# Reading the interface between a nanobody and a RelE/ParE toxin

The target is a RelE/ParE family toxin from a type II toxin-antitoxin system of the Terrabacteria group. Its binding site combines a lysine-rich helical surface, which includes hydrophobic side chains, with neighbouring strands and loops.

Target sequence, possibly one domain of the protein: MSKYSVRTTAYFRKSLKKLSPDVQKTIAKFIKKHLIDVDFPDTPGKKLVGNLSGYVRFRIGSYRLITVINDDQLIITTVYVGKRSDVYNVNMKKIR

Starting nanobody (VHH): DVQLVESGGGLVQAGGSLRLSCAASGFTFDDYAMYWGRQAPGKGREWVSGIWFVGVTPYYASSVKGRFTISRDNAKNTLYLQMNNLKPEDTALYYCATDEGHLFRRTLDLAYWGQGTQVTVSS

Co-folded model of the target and the binder:
């Protein structure tokens, strides 16, 4: 079991529920396998810069999972998930 | 007000099965991860199982894995625990629980707990 706790935001839960049930299962399995069921997150995320500084992006096939990682509290917060093409339109005010 | 009401407990012989239910109200059920915990007589509370808000990726304590199945019906605001091949050491008061924004990890630090339903497994 990972040292990190994984939290969700309302924006993430809304974005996940818009996806098909099969994609929801794929995203949930990724989070469990790579963020929860390991000693530390074992799939490298891409740190984002500029207006998205402080966020980490994970690739899940054609989908992208946007997170905030707090190493002091050992908390990973899932803030958005969507297709690659939709990620650059993410409204940062809703994430915060 | 958050309310969690467990039912389905009882007396059963070793090797038997029971299905627990937890009726939830006072919050948007399909936004919350849900959990089962238990407390055996004279012992501390133990985490048993958890399930994410979309009803996938169930998680189990090693002591119950393969014997217990957690599930949820978001249309009925109900959490379930199917318990098979019950053993005397499964005797406990079983609670359902939840927490806002909570997650896929084993923890007893949860904000909301039900009153519990008693499960007694005779040898």
């Amino acid at each position: 079991m990972s040292k990190y706790s994984v939290r969700t935001t309302a924006y993430f839960r809304k974005s996940l529920k818009k996806l098909s049930p099969d994609v929801q299962k794929t995203i949930a399995k990724f989070i469990k396998k790579h963020l929860i069921d390991v000693d530390f997150p074992d799939t490298p995320g891409k740190k984002l810069v500029g207006n998205l500084s402080g966020y980490v992006r994970f690739r899940i096939g054609s989908y992208r999972l946007i997170t905030v990682i707090n190493d002091d509290q050992l908390i990973i917060t899932t803030v958005y998930v969507g297709k690659r093409s939709d990620v650059y339109n993410v409204n940062m005010k809703k994430i915060r | 007000d958050v309310q969690l009401v467990e039912s389905g407990g009882g007396l059963v012989q070793a090797g038997g099965s029971l299905r627990l239910s937890c009726a939830a109200s006072g919050f948007t059920f399909d936004d919350y991860a849900m959990y089962w915990g238990r407390q055996a007589p004279g012992k501390g509370r133990e985490w048993v199982s958890g399930i994410w808000f979309v009803g996938v990726t169930p998680y189990y304590a090693s002591s119950v894995k393969g014997r217990f199945t957690i599930s949820r019906d978001n249309a009925k605001n109900t959490l379930y625990l199917q318990m098979n091949n019950l053993k005397p050491e499964d005797t406990a008061l079983y609670y359902c629980a939840t927490d806002e924004g909570h997650l896929f990890r084993r923890t007893l630090d949860l904000a909301y707990w039900g009153q519990g339903t008693q499960v007694t497994v005779s040898s």

All structures and binding outcomes here are computational estimates, and none has been measured. Residues are numbered sequentially along each chain, without an antibody numbering scheme. Each trial makes replacements in the reference, meaning the best nanobody so far.

## 1. Tyr59Val and Phe104Glu

What follows from Tyr59Val in CDR2 and Phe104Glu in CDR3?

The modelled interface deteriorates, and the start remains the reference. There, Tyr59 rests against target Lys32 and Phe104 against target Ile36. The variant cannot be placed reliably, so the cost of removing these rings is only an inference.

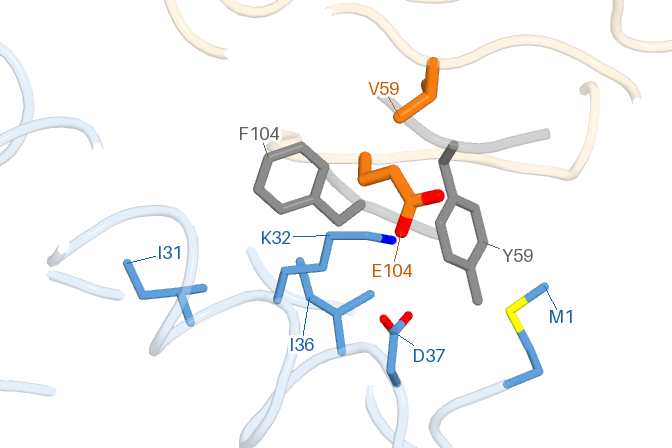
Phe104Glu and Tyr59Val near target Met1, Ile31, Lys32, Ile36 and Asp37, with old side chains gray, new ones orange and target residues blue. Each close-up shows one of several predicted models, with close polar atoms joined by dashes; the text goes by what most predictions agree on, which may be fewer bonds.

## 2. Asp31Ser and Phe104Ile

How does Asp31Ser in CDR1 fare alongside Phe104Ile?

The pair is predicted to weaken binding and is dropped. Asp31 forms salt bridges with target Arg13 and Lys17, which neutral serine cannot make, while isoleucine replaces the ring beside target Ile36. Either could matter, but the variant's binding geometry is uncertain.

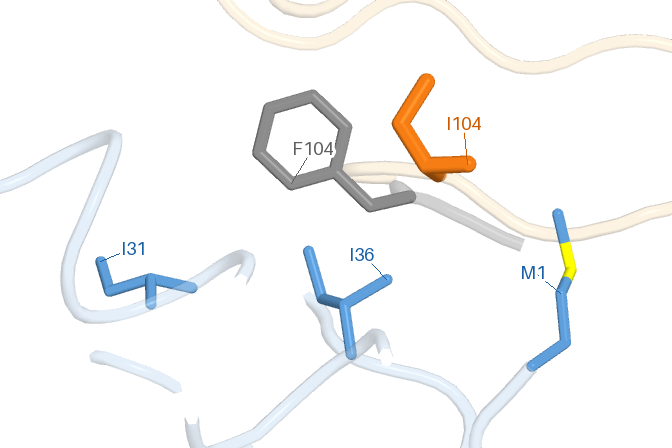
Phe104Ile near target Met1, Ile31 and Ile36.

## 3. Thr57Val and Leu103Trp

What do Thr57Val in CDR2 and Leu103Trp in CDR3 do?

The modelled interaction gets stronger, making this the reference. Val57 keeps threonine's contacts with target Ala28 and Lys32. Trp103 retains leucine's with target Ser5 and Arg7 and also reaches Ile75, plausibly because its broad ring covers more of the strands.

Nearby, binder His102 gains hydrogen bonds to target Arg13 and the Thr8 backbone, while binder Arg105 loses its bond to target Ser5. Neither replacement can be credited alone.

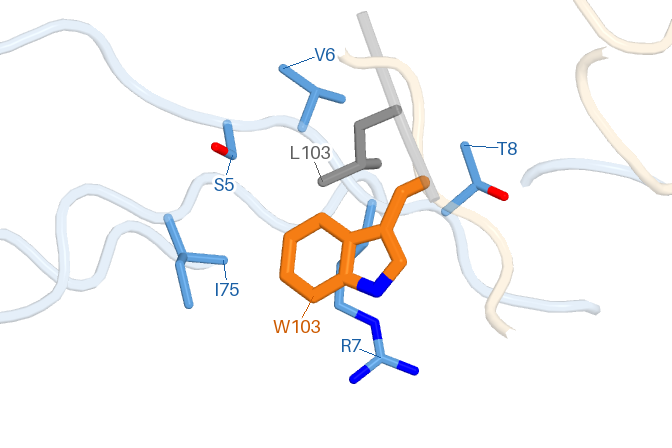
Leu103Trp beside target Ser5, Val6, Arg7, Thr8 and Ile75.

## 4. Gly55Ala and Leu110Phe

What happens with Gly55Ala in CDR2 and Leu110Phe in CDR3?

The modelled interaction gets weaker, so neither is kept. Neither position consistently touches the target, before or after. Yet binder Asp31 loses its salt bridge to target Arg13, and binder Phe53 loses contact with target Phe12 and Lys17, suggesting an indirect effect on loop shape.

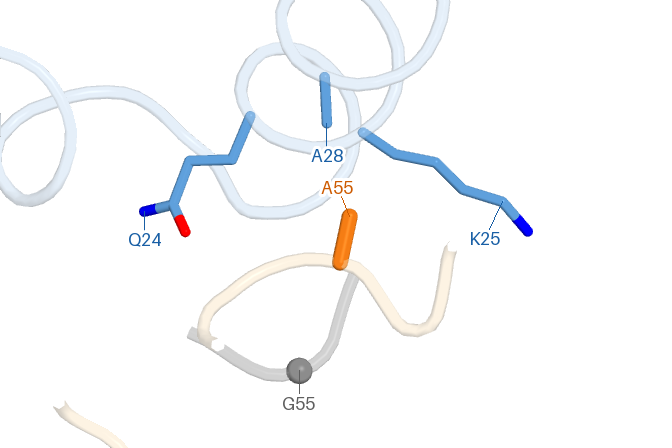
Gly55Ala near target Gln24, Lys25 and Ala28.

## 5. Tyr32Ser and Pro58Thr

How does the interface respond to Tyr32Ser in CDR1 and Pro58Thr in CDR2?

The modelled interface improves, and both enter the reference. Pro58 only grazes target Lys32, whereas Thr58 makes a backbone hydrogen bond with it, perhaps because removing proline's ring frees the main chain. Binder position 32 has no stable contact in either form. The gain comes although target Lys17 loses a hydrogen bond from binder Asp30 and packing from binder Phe53.

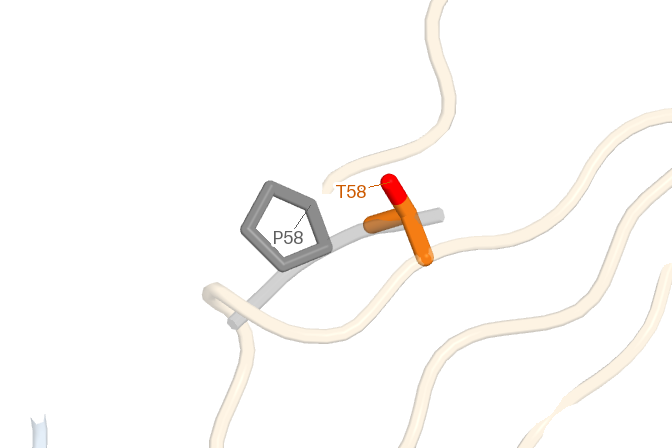
Close-up of the binder's Pro58Thr replacement.

## 6. Val54Asn and Tyr59Trp

Where do Val54Asn and Tyr59Trp, both in CDR2, lead?

They are predicted to weaken binding greatly, and the reference stands. Val54 packs against target Ala28, while polar Asn54 merely brushes target Gln24. Tyr59 now contacts target Met1, Ile36 and Asp37, hydrogen-bonding to the last, but tryptophan keeps only Ile36. Binder Phe53 and Arg105 also lose their packing against target Phe12 and Ser5, respectively.

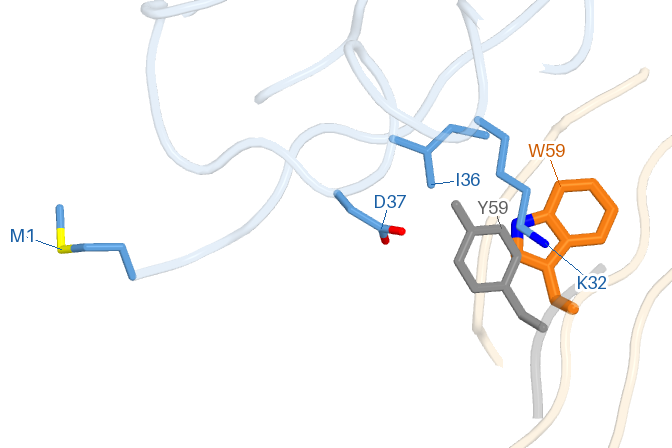
Tyr59Trp with target Met1, Lys32, Ile36 and Asp37.

## 7. Trp103Met and Arg105Tyr

What comes of Trp103Met and Arg105Tyr in CDR3?

The modelled interface deteriorates, and both are discarded. Met103 holds target Arg7 but gives up Ser5 and Ile75, consistent with a slim chain covering less surface than a ring. Tyr105 lies against target Ser5 as arginine does, while binder Phe53 parts from target Phe12.

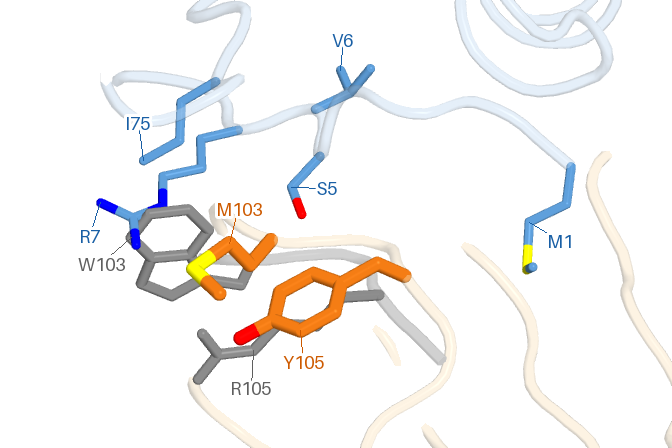
Trp103Met and Arg105Tyr with target Met1, Ser5, Val6, Arg7 and Ile75.

## 8. Tyr59His and Arg105Phe

How does Tyr59His with Arg105Phe compare?

The modelled interaction gets weaker, leaving the reference unchanged. His59 trades tyrosine's contacts for target Lys32, probably being too short to reach Asp37. Phe105 leaves target Ser5 and only skims Val6 and Ile36. New contacts elsewhere, including binder Phe104 against target Val6, accompany lost packing of binder Trp52 on target Thr8 and binder Phe53 on target Phe12.

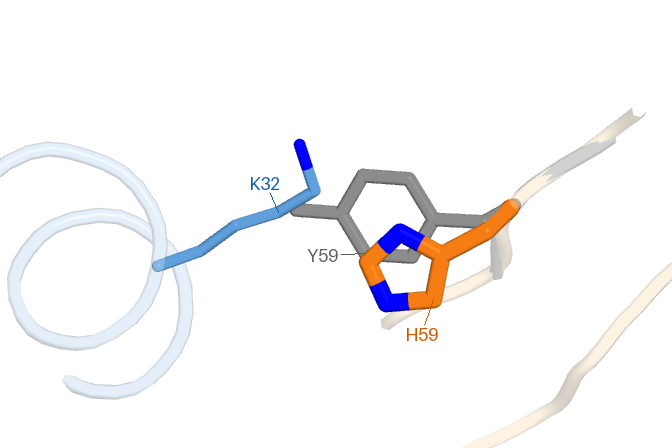
Tyr59His beside target Lys32, with the old binder overlaid on the new pose.

## 9. Val56Glu and Tyr59Asn

What is the effect of Val56Glu and Tyr59Asn in CDR2?

Binding is predicted to weaken, so the pair is dropped. Val56 touches target Lys25 and Lys29; glutamate forms a salt bridge with the former but loses the latter. Asn59 hydrogen-bonds to target Lys32 in place of tyrosine's wider contacts. The new polar interactions apparently cannot repay what is lost.

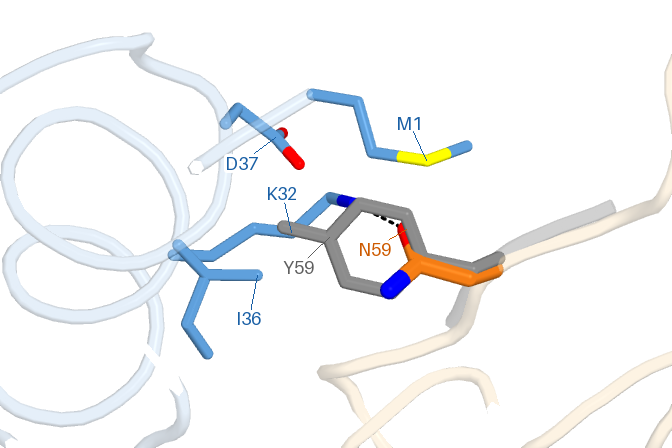
Tyr59Asn with target Met1, Lys32, Ile36 and Asp37.

## 10. Val56Asp and Arg106Ile

How do Val56Asp and the CDR3 replacement Arg106Ile fare?

The modelled interface deteriorates sharply, and neither is retained. Ile106 settles against target Met1, which arginine hardly reaches. However, Asp56 keeps only target Lys25, without a salt bridge, and binder Phe53 loses target Phe12. Valine may suit the lysines' hydrocarbon stems better than a short acid does.

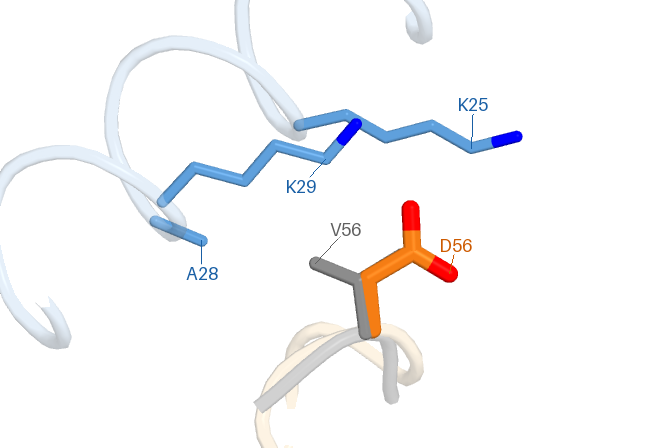
Val56Asp beside target Lys25, Ala28 and Lys29.

## 11. Tyr59Phe and Arg106Tyr

What results from Tyr59Phe together with Arg106Tyr?

The modelled interaction gets weaker, and the reference holds. Phe59 packs against target Lys32 and Ile36 but lacks the hydroxyl to bond with Asp37. Tyr106, replacing an arginine that grazes target Met1, bonds to that aspartate instead, seemingly without compensating.

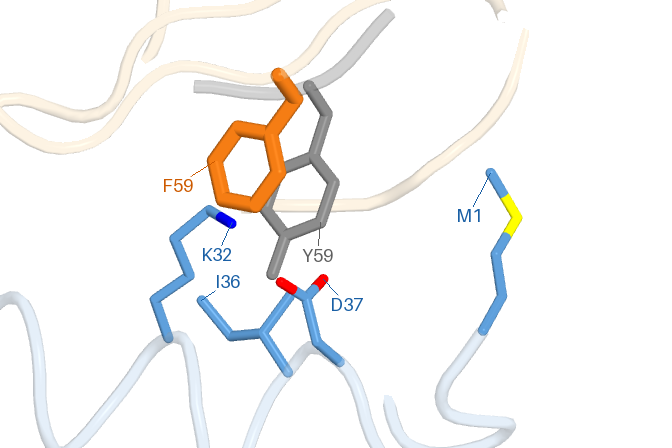
Tyr59Phe with target Met1, Lys32, Ile36 and Asp37.

## 12. Thr58Ser and Arg105Tyr

What do Thr58Ser and Arg105Tyr change?

They are predicted to weaken binding substantially and are set aside. Ser58 loses the backbone hydrogen bond to target Lys32, Tyr105 retains little of arginine's contact with target Ser5, and binder Phe53 leaves target Phe12. Threonine's branched side chain may help position the backbone.

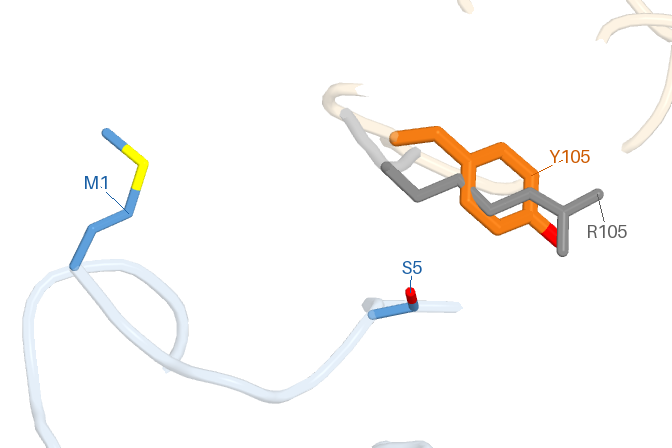
Arg105Tyr near target Met1 and Ser5.

## 13. Val56Gln and Thr58Gln

How does CDR2 respond to Val56Gln and Thr58Gln?

The modelled interface deteriorates markedly, so the reference stays. Gln56 keeps target Lys25 but loses Lys29, and Gln58 has only a glancing contact with target Lys32 in place of the hydrogen bond. Long, flexible side chains seem to fit here less well than compact, branched ones.

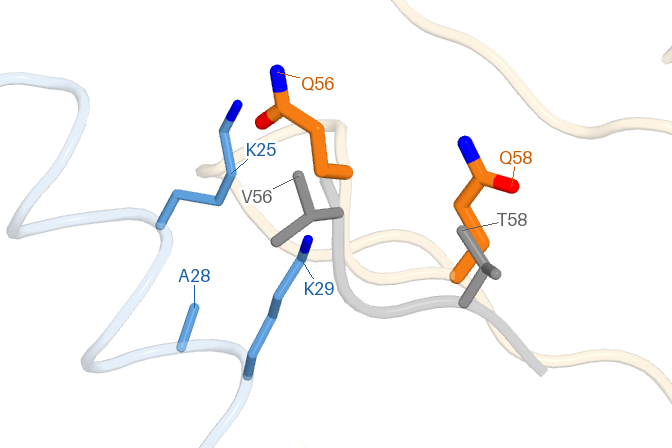
Val56Gln and Thr58Gln with target Lys25, Ala28 and Lys29.

## 14. Asp30Ala and Ser32Tyr

What happens in CDR1 with Asp30Ala and Ser32Tyr, which restores the starting tyrosine?

The pair is predicted to strengthen binding and joins the reference. Asp30 by now scarcely meets target Lys17, and Ala30 has no lasting contact. Neither does serine or tyrosine at binder position 32, so the contacts do not explain the gain.

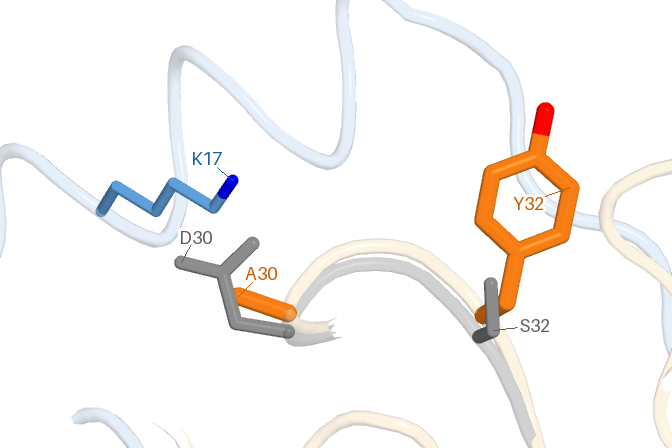
Asp30Ala and Ser32Tyr with target Lys17.

## 15. Phe53Thr and Val56Glu

What follows when Phe53Thr accompanies Val56Glu in CDR2?

The modelled interaction gets much weaker, and both are dropped. Phe53 lies against target Phe12, Arg13 and Leu16, and Val56 against target Lys25 and Lys29. No dependable arrangement emerges for the variant, though lost hydrophobic packing is a plausible cause.

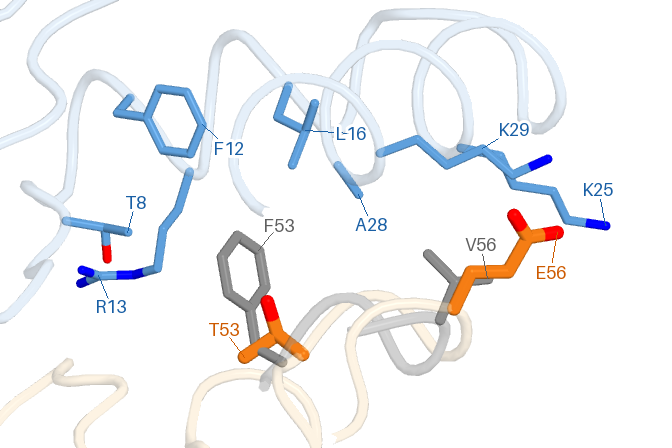
Val56Glu and Phe53Thr with target Thr8, Phe12, Arg13, Leu16, Lys25, Ala28 and Lys29.

## 16. His102Val and Leu108Pro

How do His102Val and Leu108Pro in CDR3 turn out?

The modelled interface deteriorates severely, and the reference is retained. His102 pairs its backbone with target Thr8 and hydrogen-bonds to target Arg13, whereas Val102 just brushes target Val6 and Arg7. Binder Asp31, Phe53 and Tyr59 also lose interactions, although Val54 and Phe104 gain packing. Binder position 108 makes no consistent contact either way, but proline could reshape the loop.

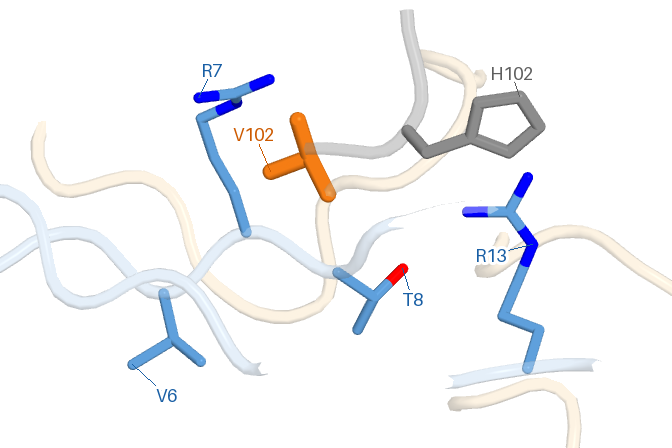
His102Val beside target Val6, Arg7, Thr8 and Arg13.

## What this target wants from a binder

The best design comes from trial 14 and differs from the start by Asp30Ala, Thr57Val, Pro58Thr and Leu103Trp. Its modelled interface is far better than the starting one and is predicted with moderate confidence.

Final nanobody: DVQLVESGGGLVQAGGSLRLSCAASGFTFADYAMYWGRQAPGKGREWVSGIWFVGVVTYYASSVKGRFTISRDNAKNTLYLQMNNLKPEDTALYYCATDEGHWFRRTLDLAYWGQGTQVTVSS

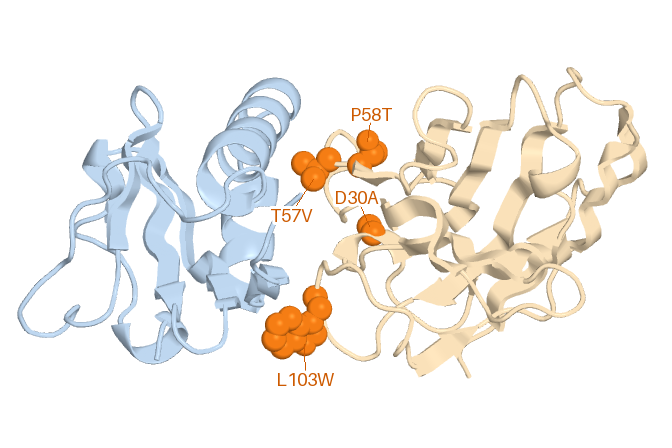
The final complex, with the target pale blue, the binder pale orange and side chains that differ from the start as orange spheres.

Along the helices, the predictions favor aromatic and compact hydrophobic residues in CDR2. Binder Trp52 covers target Thr8, Ala28 and Ile31, and binder Phe53 covers target Phe12, Arg13 and Leu16. Valines at binder positions 54, 56 and 57 meet target Ala28 and the surrounding lysines. Binder Thr58 supplies a backbone hydrogen bond to target Lys32, and binder Tyr59 offers both a ring for target Ile36 and a hydroxyl for target Asp37.

Along the strands, they favor a broad ring at binder position 103, with binder His102 and Phe104 pairing backbones with target Thr8 and Val6, and binder Arg105 against target Ser5. In CDR1, acidic Asp31 complements target Lys17.

Because replacements come in pairs, individual preferences remain inferences. The predictions nevertheless argue against replacing binder Tyr59 or His102, shrinking Phe53 or Trp103, or making Val56 acidic simply because lysines lie nearby. They also favor keeping binder Phe53 seated on target Phe12, a contact that many poorer variants lose even when their replacements lie elsewhere.